Study Guide: A 63-Residue Minibinder Against a Tail Fiber Assembly Protein

The target is the tail fiber assembly protein from Zooshikella ganghwensis; the sequence shown may be one domain of it.

Target sequence: MELKNLKLYKPEIANPNTLYLCDDLDNDWYDSQIKFSRDTLKIVYDHKGVIVSHSEDVSSLWPVHMSVAEVETAQVPKGFFDKSEGQWVWDGSLISQKMVSLEEIKVKAREIRDNLKAQIDKMFSPGFTINDILLTDIQKDELIKYSLSLSKWPKEDKWPNVKLPKPPKWTKPFLKVSKWPEK
Starting binder sequence: GEKMVLYIARFRHDGERKEVELEIPLADDKDPKKFPFLLIEQIVEEYGEEAQAGANFERIELN

Co-folded model of the target and the binder:
């Protein structure tokens, strides 16, 4: 059983306080749930085939903007349930693992760096304050040093274990930092 | 008093996996269409509309 590209829709007769999904063939999500086998694993995957969620209980899934397939438990690869692995991908028949390439790691590292640098650059704006207080000269110096460390990253560390430079502690409540490396 | 049921909601927010405990009224836990609505509203309110995509919900058994 498989449902592709589930999307929100409004049925002609809708219960109050209920969200509805349908697939590309206009199959309703709730009506389709009974068509899935009880003993299979249900996987939710995106447009690239990347599996983002799974359950043996199809009613526990909310696959909006995603697709759903069921897989016999015997066909589930070893390590599928472990969190330390790369991406798991559905090709229409099999679940397989794709390890993140070094090039993909580098692209993501540069995106994280550029985002952090942009956030730090906003703190150099004239009149920037924290709790209505201007930054001290010491705080400004720490930001300059941090921004320089970001500009040199990741060239200074060995791949793939390139640690993200840590920001000054006082900036932590005001920066949104993605995890790196991802664990 | 109103009894509550706990769920573990698993979803993505800003590209990262999240697991949070949410609760809904026990009276609504038995409605197969209402419990997802209530859980999704809580996720969307705190984490935004995109966080609902591909979420799942595990009911916590309290035996």
């Amino acid at each position: 059983m498989e449902l592709k590209n589930l999307k929100l829709y409004k049925p002609e007769i809708a219960n109050p306080n209920t969200l509805y999904l349908c697939d590309d063939l206009d199959n309703d999500w709730y009506d389709s749930q009974i068509k899935f086998s009880r003993d299979t694993l249900k996987i939710v995957y995106d447009h690239k085939g990347v599996i983002v969620s799974h359950s043996e209980d199809v009613s526990s899934l909310w696959p909006v903007h995603m697709s759903v397939a069921e897989v016999e438990t015997a066909q589930v690869p070893k390590g599928f349930f472990d969190k330390s692995e790369g991406q798991w991908v559905w090709d229409g028949s099999l679940i397989s693992q794709k390890m993140v390439s070094l090039e993909e790691i580098k692209v993501k590292a540069r995106e994280i760096r550029d985002n952090l640098k942009a956030q730090i650059d906003k703190m150099f704006s004239p009149g920037f304050t924290i709790n209505d207080i201007l930054l001290t000269d010491i705080q400004k110096d720490e930001l300059i040093k941090y921004s320089l460390s970001l500009s040199k990253w990741p060239k200074e560390d060995k791949w793939p274990n390139v640690k993200l430079p840590k920001p000054p502690k006082w900036t932590k409540p005001f920066l949104k930092v993605s995890k790196w490396p991802e664990k | 008093g109103e009894k509550m049921v706990l769920y573990i909601a698993r979803f993505r927010h800003d590209g990262e996996r999240k697991e949070v405990e949410l609760e809904i009224p026990l009276a609504d836990d038995k409605d197969p269409k209402k419990f997802p609505f209530l859980l999704i509203e809580q996720i969307v309110e705190e984490y935004g509309e995109e966080a609902q995509a591909g979420a799942n919900f595990e009911r916590i058994e309290l035996n």

Every structure here is computed, and each binding change reflects how a structure prediction model scores that variant's interface; nothing has been measured.

1. The starting design is the first parent, meaning the best design so far. A candidate carries G54Q + A55V, at the end of a binder loop and the start of strand 3. How does it compare with the parent?

Prediction: It underperforms in silico. In the parent, the backbones of G54 and A55 both pair with the backbone of the target's W62, and G54's backbone also bonds to S53. Q54 keeps only the S53 bond, and V55 merely grazes its neighbors. The binder also shifts, with K34 and F35 taking over contacts from K33 and P36. Perhaps the bulkier side chains crowd this close pairing, though the two swaps are not separated.

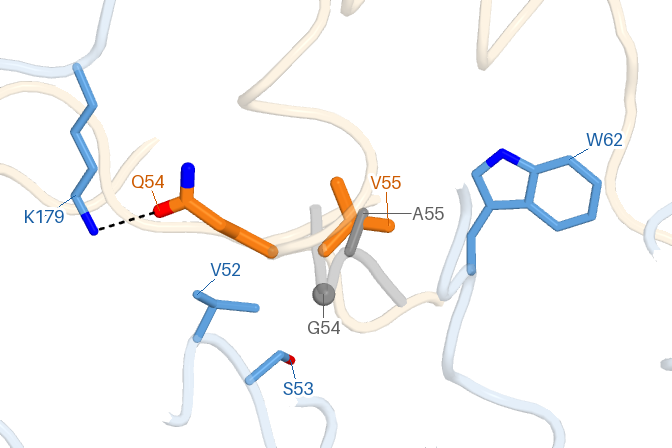
The G54Q + A55V swaps, old side chains gray and new ones orange, with the target's V52, S53, W62 and K179 in blue and the old binder laid onto the new pose. The close-ups each come from a single predicted structure, whose polar contacts are dashed; the description keeps to bonds found in a majority of the models.

2. Q52 sits in the binder loop just before strand 3. What happens with Q52I?

Prediction: By a wide margin, the candidate underperforms in silico. Q52 both hydrogen-bonds to the target's W62 and rests against W62 and V64. I52 keeps the packing but loses the bond, as expected of a side chain with no polar group. The pose moves as well, and K33 and F37 lose T18 while P36 loses W62. The missing hydrogen bond is a likely part of the cost.

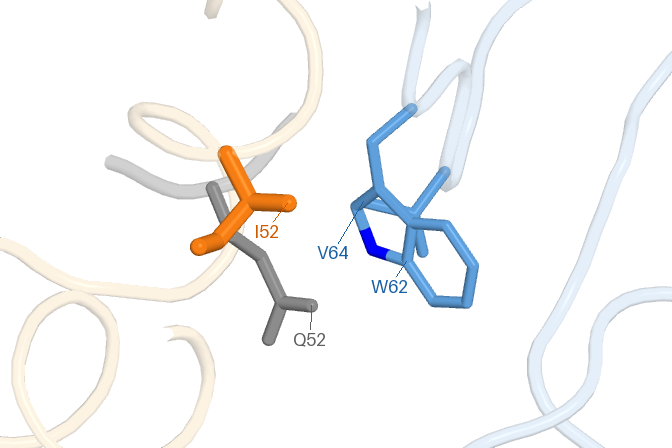
The Q52I swap beside the target's W62 and V64.

3. The parent is still the starting design. Q52N keeps the same amide group on a shorter side chain. Is that enough?

Prediction: No; this one also underperforms in silico by a wide margin. N52 holds the hydrogen bond to the target's W62 but no longer packs against W62 or V64. Elsewhere, the binder's R17 gains a side-chain bond to the backbone of V52, while I40 loses its packing on L19. A plausible reading is that the shorter side chain cannot fill the space that glutamine covers.

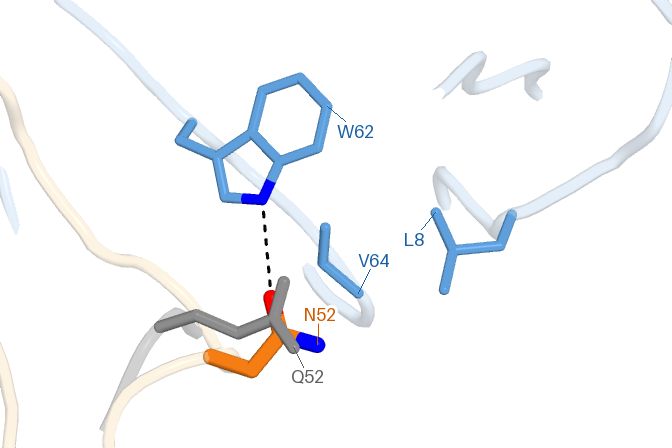
The Q52N swap, with the target's L8, W62 and V64 drawn.

4. D14 and G15 lie in a binder loop, and neither has a steady contact with the target. What does D14Y + G15A do?

Prediction: The candidate underperforms in silico. Y14 only brushes the target's M66, and A15 touches nothing steadily. Meanwhile the pose shifts: K34 reaches Y30 and F35 meets S60 and W62, while K33 lets go of T18 and Y30 and P36 leaves W62. These gains and losses roughly trade off, so the contacts do not explain the drop, nor do they show which swap matters more.

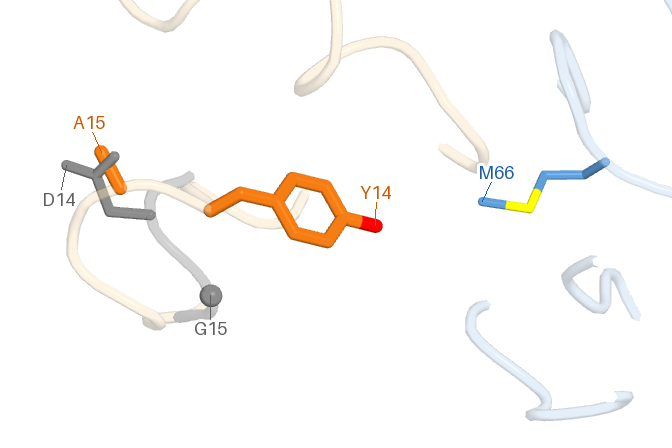
The D14Y + G15A swaps near the target's M66, with the old binder laid onto the new pose.

5. Q52H puts an aromatic ring that can still hydrogen-bond at position 52. Does it match the parent?

Prediction: It falls short, and underperforms in silico. H52 keeps everything listed for Q52: the hydrogen bond to the target's W62 and the packing on W62 and V64. The side chain of N56 even gains a bond to the backbone of H54. Nothing in these contacts accounts for the result, a reminder that a similar set of contacts need not earn a similar prediction.

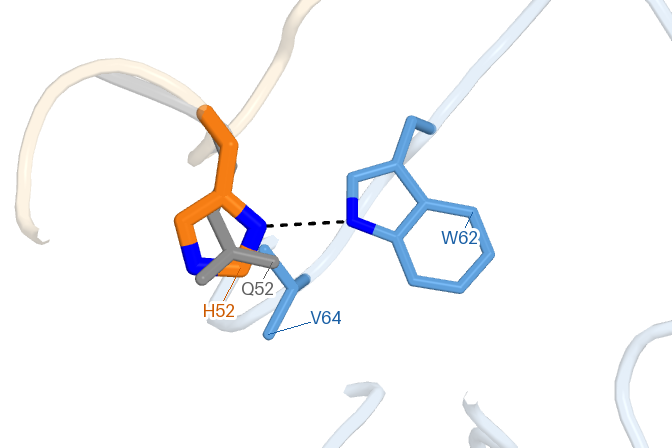
The Q52H swap beside the target's W62 and V64.

6. F35 sits in the loop leading into helix 1, where it only grazes the target's S59. What does F35P do?

Prediction: This candidate outperforms the parent in silico and becomes the new parent. P35 now packs on the target's W62, a place held by P36 until the pose shifts. K34 likewise replaces K33 against Y30, though the T18 contact of K33 is lost. F37 gains a backbone pairing with N17, and A53 packs on V64. Proline is nonpolar and rigid, which may suit a loop lying against an aromatic residue.

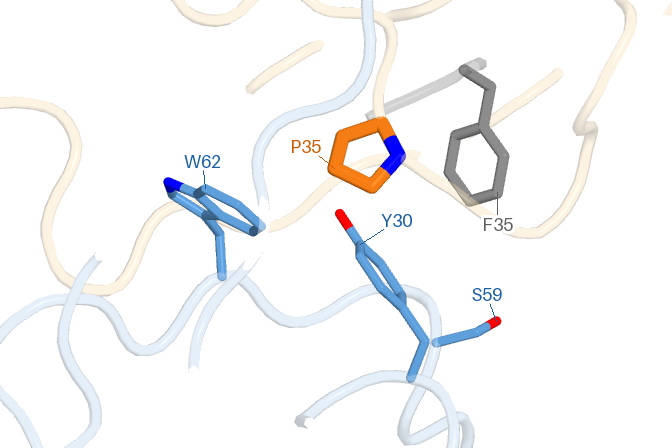
The F35P swap, with the target's Y30, S59 and W62 drawn.

7. With P35 now in the parent, K33E + E49V changes two loop residues at the edge of the interface. Better or worse?

Prediction: Worse, since the pair underperforms in silico. K33 had only skimmed the target's Q33 and S59, and E33 skims S59 alone. E49 had brushed L8, whereas V49 has no steady contact. K34 gains packing on T18, but F37 loses its backbone bond with N17 and A53 comes away from V64. Those losses may contribute, but they lie away from both swaps, and neither swap can be blamed alone.

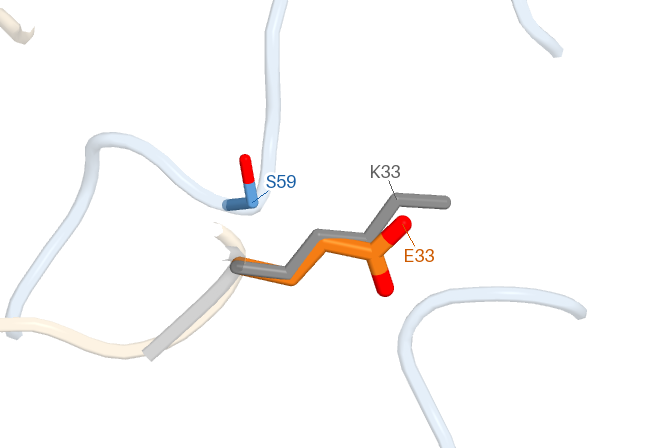
The K33E swap near the target's S59.

8. I40, on helix 1, packs against the target's L19 and W62. Can I40M do the same job?

Prediction: Not as well, for it underperforms in silico. M40 still packs on both L19 and W62, and the side chain of N56 picks up a hydrogen bond to S53. Against that, F37 loses its backbone bond with N17. Methionine is also nonpolar but more flexible than isoleucine, so it may hold this patch less firmly.

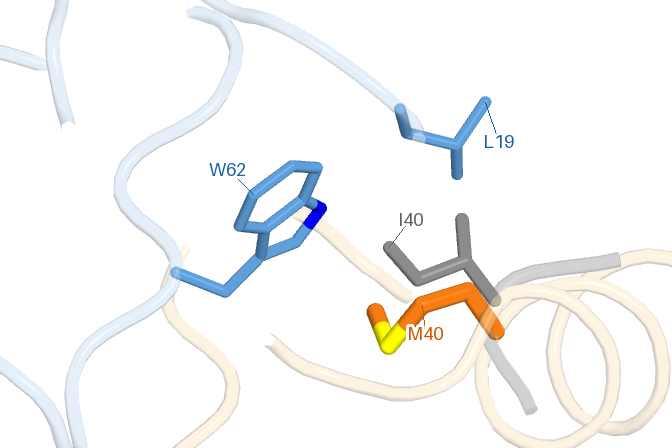
The I40M swap against the target's L19 and W62.

9. P36S + Q52A trades a loop proline for a small polar residue and the loop glutamine for a small nonpolar one. What follows?

Prediction: The pair underperforms in silico by a large margin. S36 loses the slight touch that P36 had with the target's N17. A52 has neither the hydrogen bond to W62 nor firm packing on W62 and V64. F37 gains T18 and F57 gains S60, yet K34 leaves Y30, P35 leaves W62, and F37's backbone bond with N17 goes. Alanine's short, nonpolar side chain probably contributes, but P36S may too.

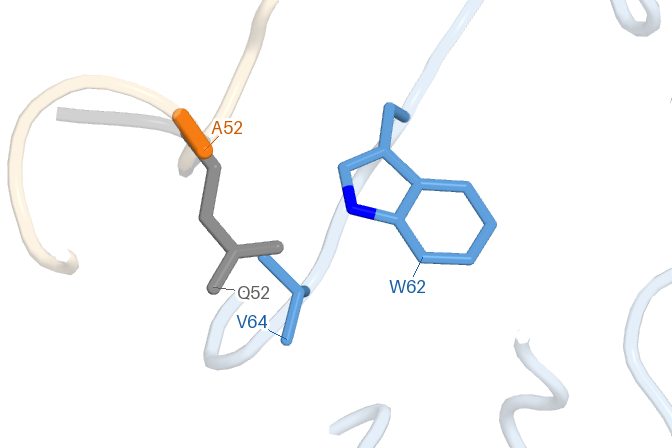
The Q52A swap beside the target's W62 and V64.

10. P36T + I40K alters the same loop proline and places a charge on helix 1. How does this candidate fare?

Prediction: Far below the parent; it strongly underperforms in silico. T36 has no steady contact, while K40 still packs on the target's L19 and W62. K33 takes the place of K34 against Y30, and F37 gains T18 but loses its backbone bond with N17. P35 also comes off W62. A charged group may be a poor fit beside nonpolar L19 and W62, though the swaps are not tested apart.

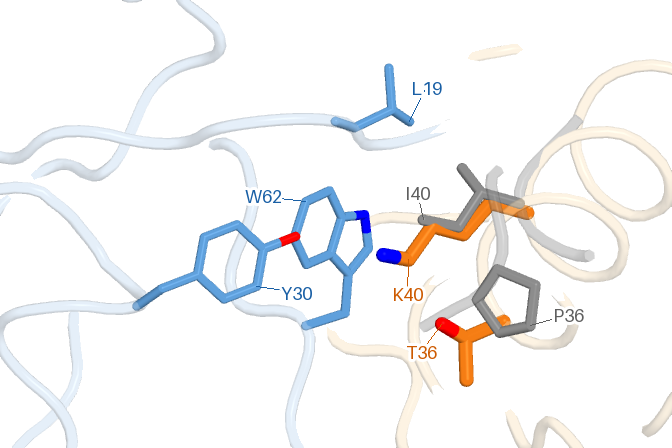
The P36T + I40K swaps, with the target's L19, Y30 and W62 drawn.

11. F37 begins the contacts of helix 1, and F57 lies on strand 3. What does F37Y + F57M change?

Prediction: Very little: the candidate performs on a par with the parent in silico, and the parent stays. Y37 still packs on the target's N17 and L19 but loses the backbone bond with N17. M57 keeps both its backbone pairing with S60 and its packing on W62, and P35 gains a contact with Y30. The broadly similar contacts fit the even result, although opposite effects from the two swaps could be hidden.

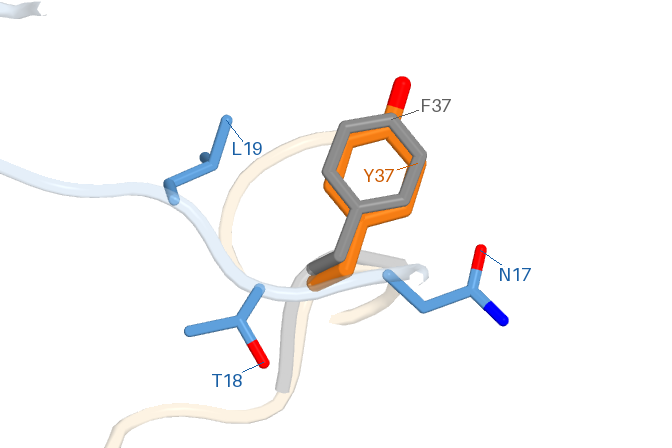
The F37Y swap, with the target's N17, T18 and L19 drawn.

12. Q52G removes the side chain at position 52 altogether. What is the effect?

Prediction: The candidate underperforms in silico, and by a wide margin. Without a side chain, G52 cannot make the hydrogen bond to the target's W62, and it just grazes W62 and V64. No other listed contact changes, so the loss is most simply put down to the missing glutamine side chain.

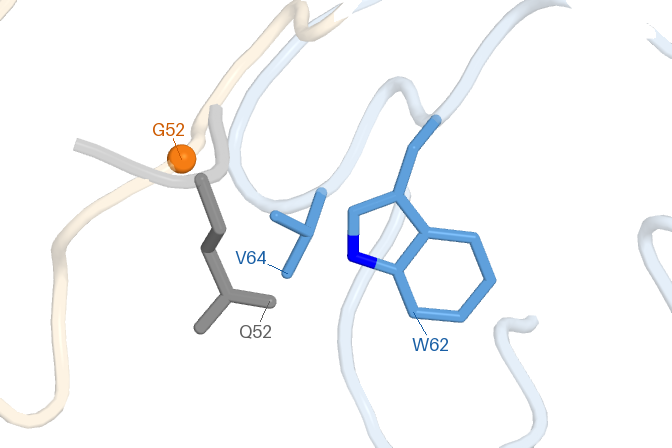
The Q52G swap beside the target's W62 and V64.

13. A55 opens strand 3, its backbone paired with that of the target's W62. What does A55G do, given that it removes only a methyl group?

Prediction: This small change is costly, and the candidate greatly underperforms in silico. G55 keeps the backbone pairing with W62, but F37, well away in the sequence, loses its own with N17. Glycine is more flexible than alanine, which may leave the strand less settled; the local contacts alone do not explain so large a drop.

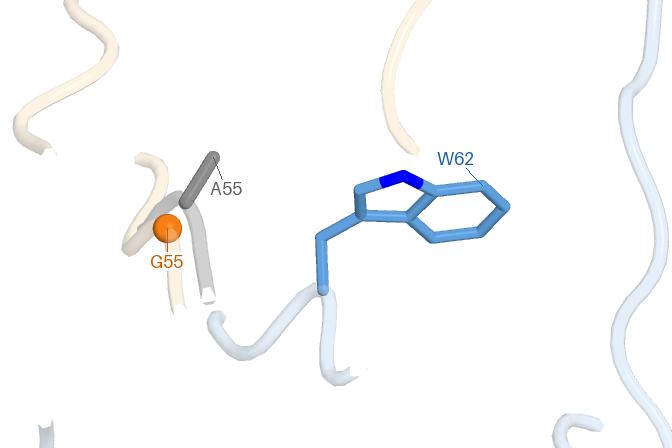
The A55G swap beside the target's W62.

14. F37K + F57T replaces two aromatic residues, one on helix 1 and one on strand 3, with polar ones. How does it rank?

Prediction: It outperforms the parent in silico and is carried forward as the new parent. K37 keeps the backbone bond with the target's N17 and packs on T18 as well as N17 and L19. T57 gives up F57's packing on W62 but keeps the backbone pairing with S60 and adds a side-chain bond to S60's backbone. Q52 loses its packing on W62, not its hydrogen bond. Threonine's hydroxyl may help, but the credit cannot be divided between the swaps.

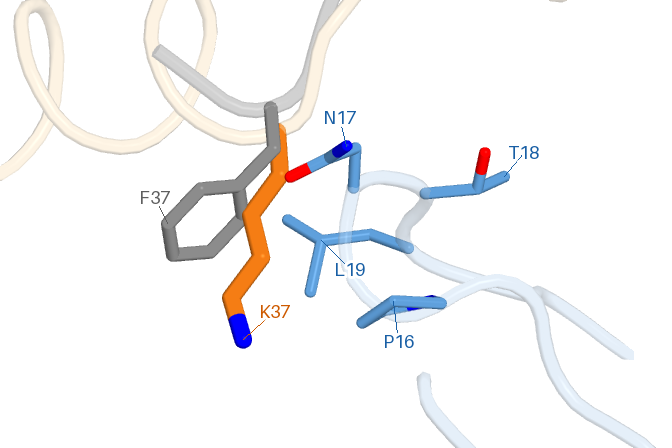
The F37K swap, with the target's P16, N17, T18 and L19 drawn.

15. In the new parent, the side chain of N56 on strand 3 bonds to the backbone of the target's H54. What happens with N56T?

Prediction: The candidate neither outperforms nor underperforms in silico; it is about level, and N56 stays. T56 loses the bond and only brushes S53, H54, S60 and L61. That bond therefore seems to carry little weight in the prediction.

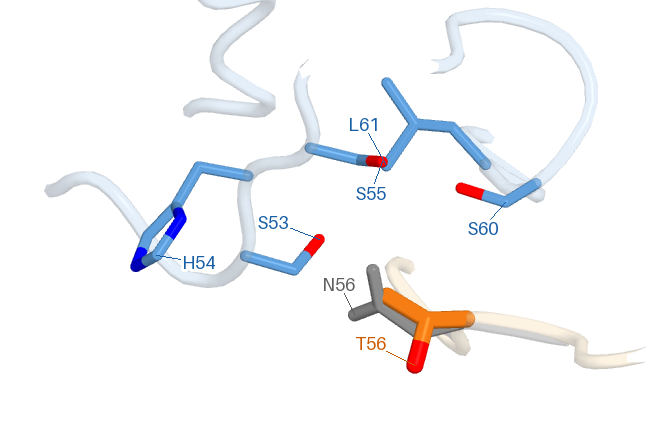
The N56T swap, with the target's S53, H54, S55, S60 and L61 drawn.

The best design overall is the starting binder with F35P + F37K + F57T, and it is predicted to outperform the start by a wide margin.

Final binder sequence: GEKMVLYIARFRHDGERKEVELEIPLADDKDPKKPPKLLIEQIVEEYGEEAQAGANTERIELN

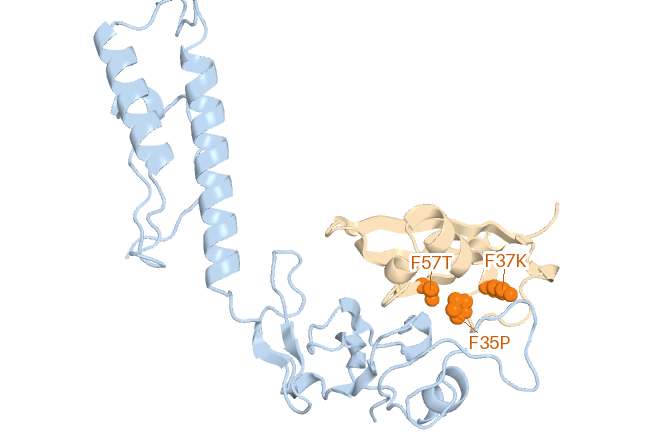
The whole final complex, target pale blue and binder pale orange, with the side chains that differ from the start as orange spheres.

What this target wants from a binder

The predictions favor a binder that pairs its backbone with the target's W62 and S60 and surrounds W62 with well-fitted side chains. Position 52 is the most thoroughly tested: glutamine, which can both bond and pack, is preferred over I, N, H and G, and the pair containing alanine also does badly. Histidine keeps the same contacts yet falls short, so contacts are not the whole story.

At position 40, facing L19 and W62, isoleucine is favored over methionine, and lysine fares badly in a pair. Proline is the better choice at 35. Keeping it at 36 also looks prudent, though S and T there were tried only alongside other swaps.

Position 55 favors alanine: glycine costs a lot, and valine does worse when paired with G54Q, so keeping G54 is the cautious choice too. Lysine at 37 and threonine at 57 are favored together, their separate shares unknown, while Y37 with M57 merely holds level with the two phenylalanines. Position 56 tolerates N or T.

What to avoid, then, is losing either the reach or the hydrogen bond at 52, placing a charge at 40, and loosening the start of strand 3. K34 and A53 also touch the target in the final model, but neither was varied, so their needs remain open.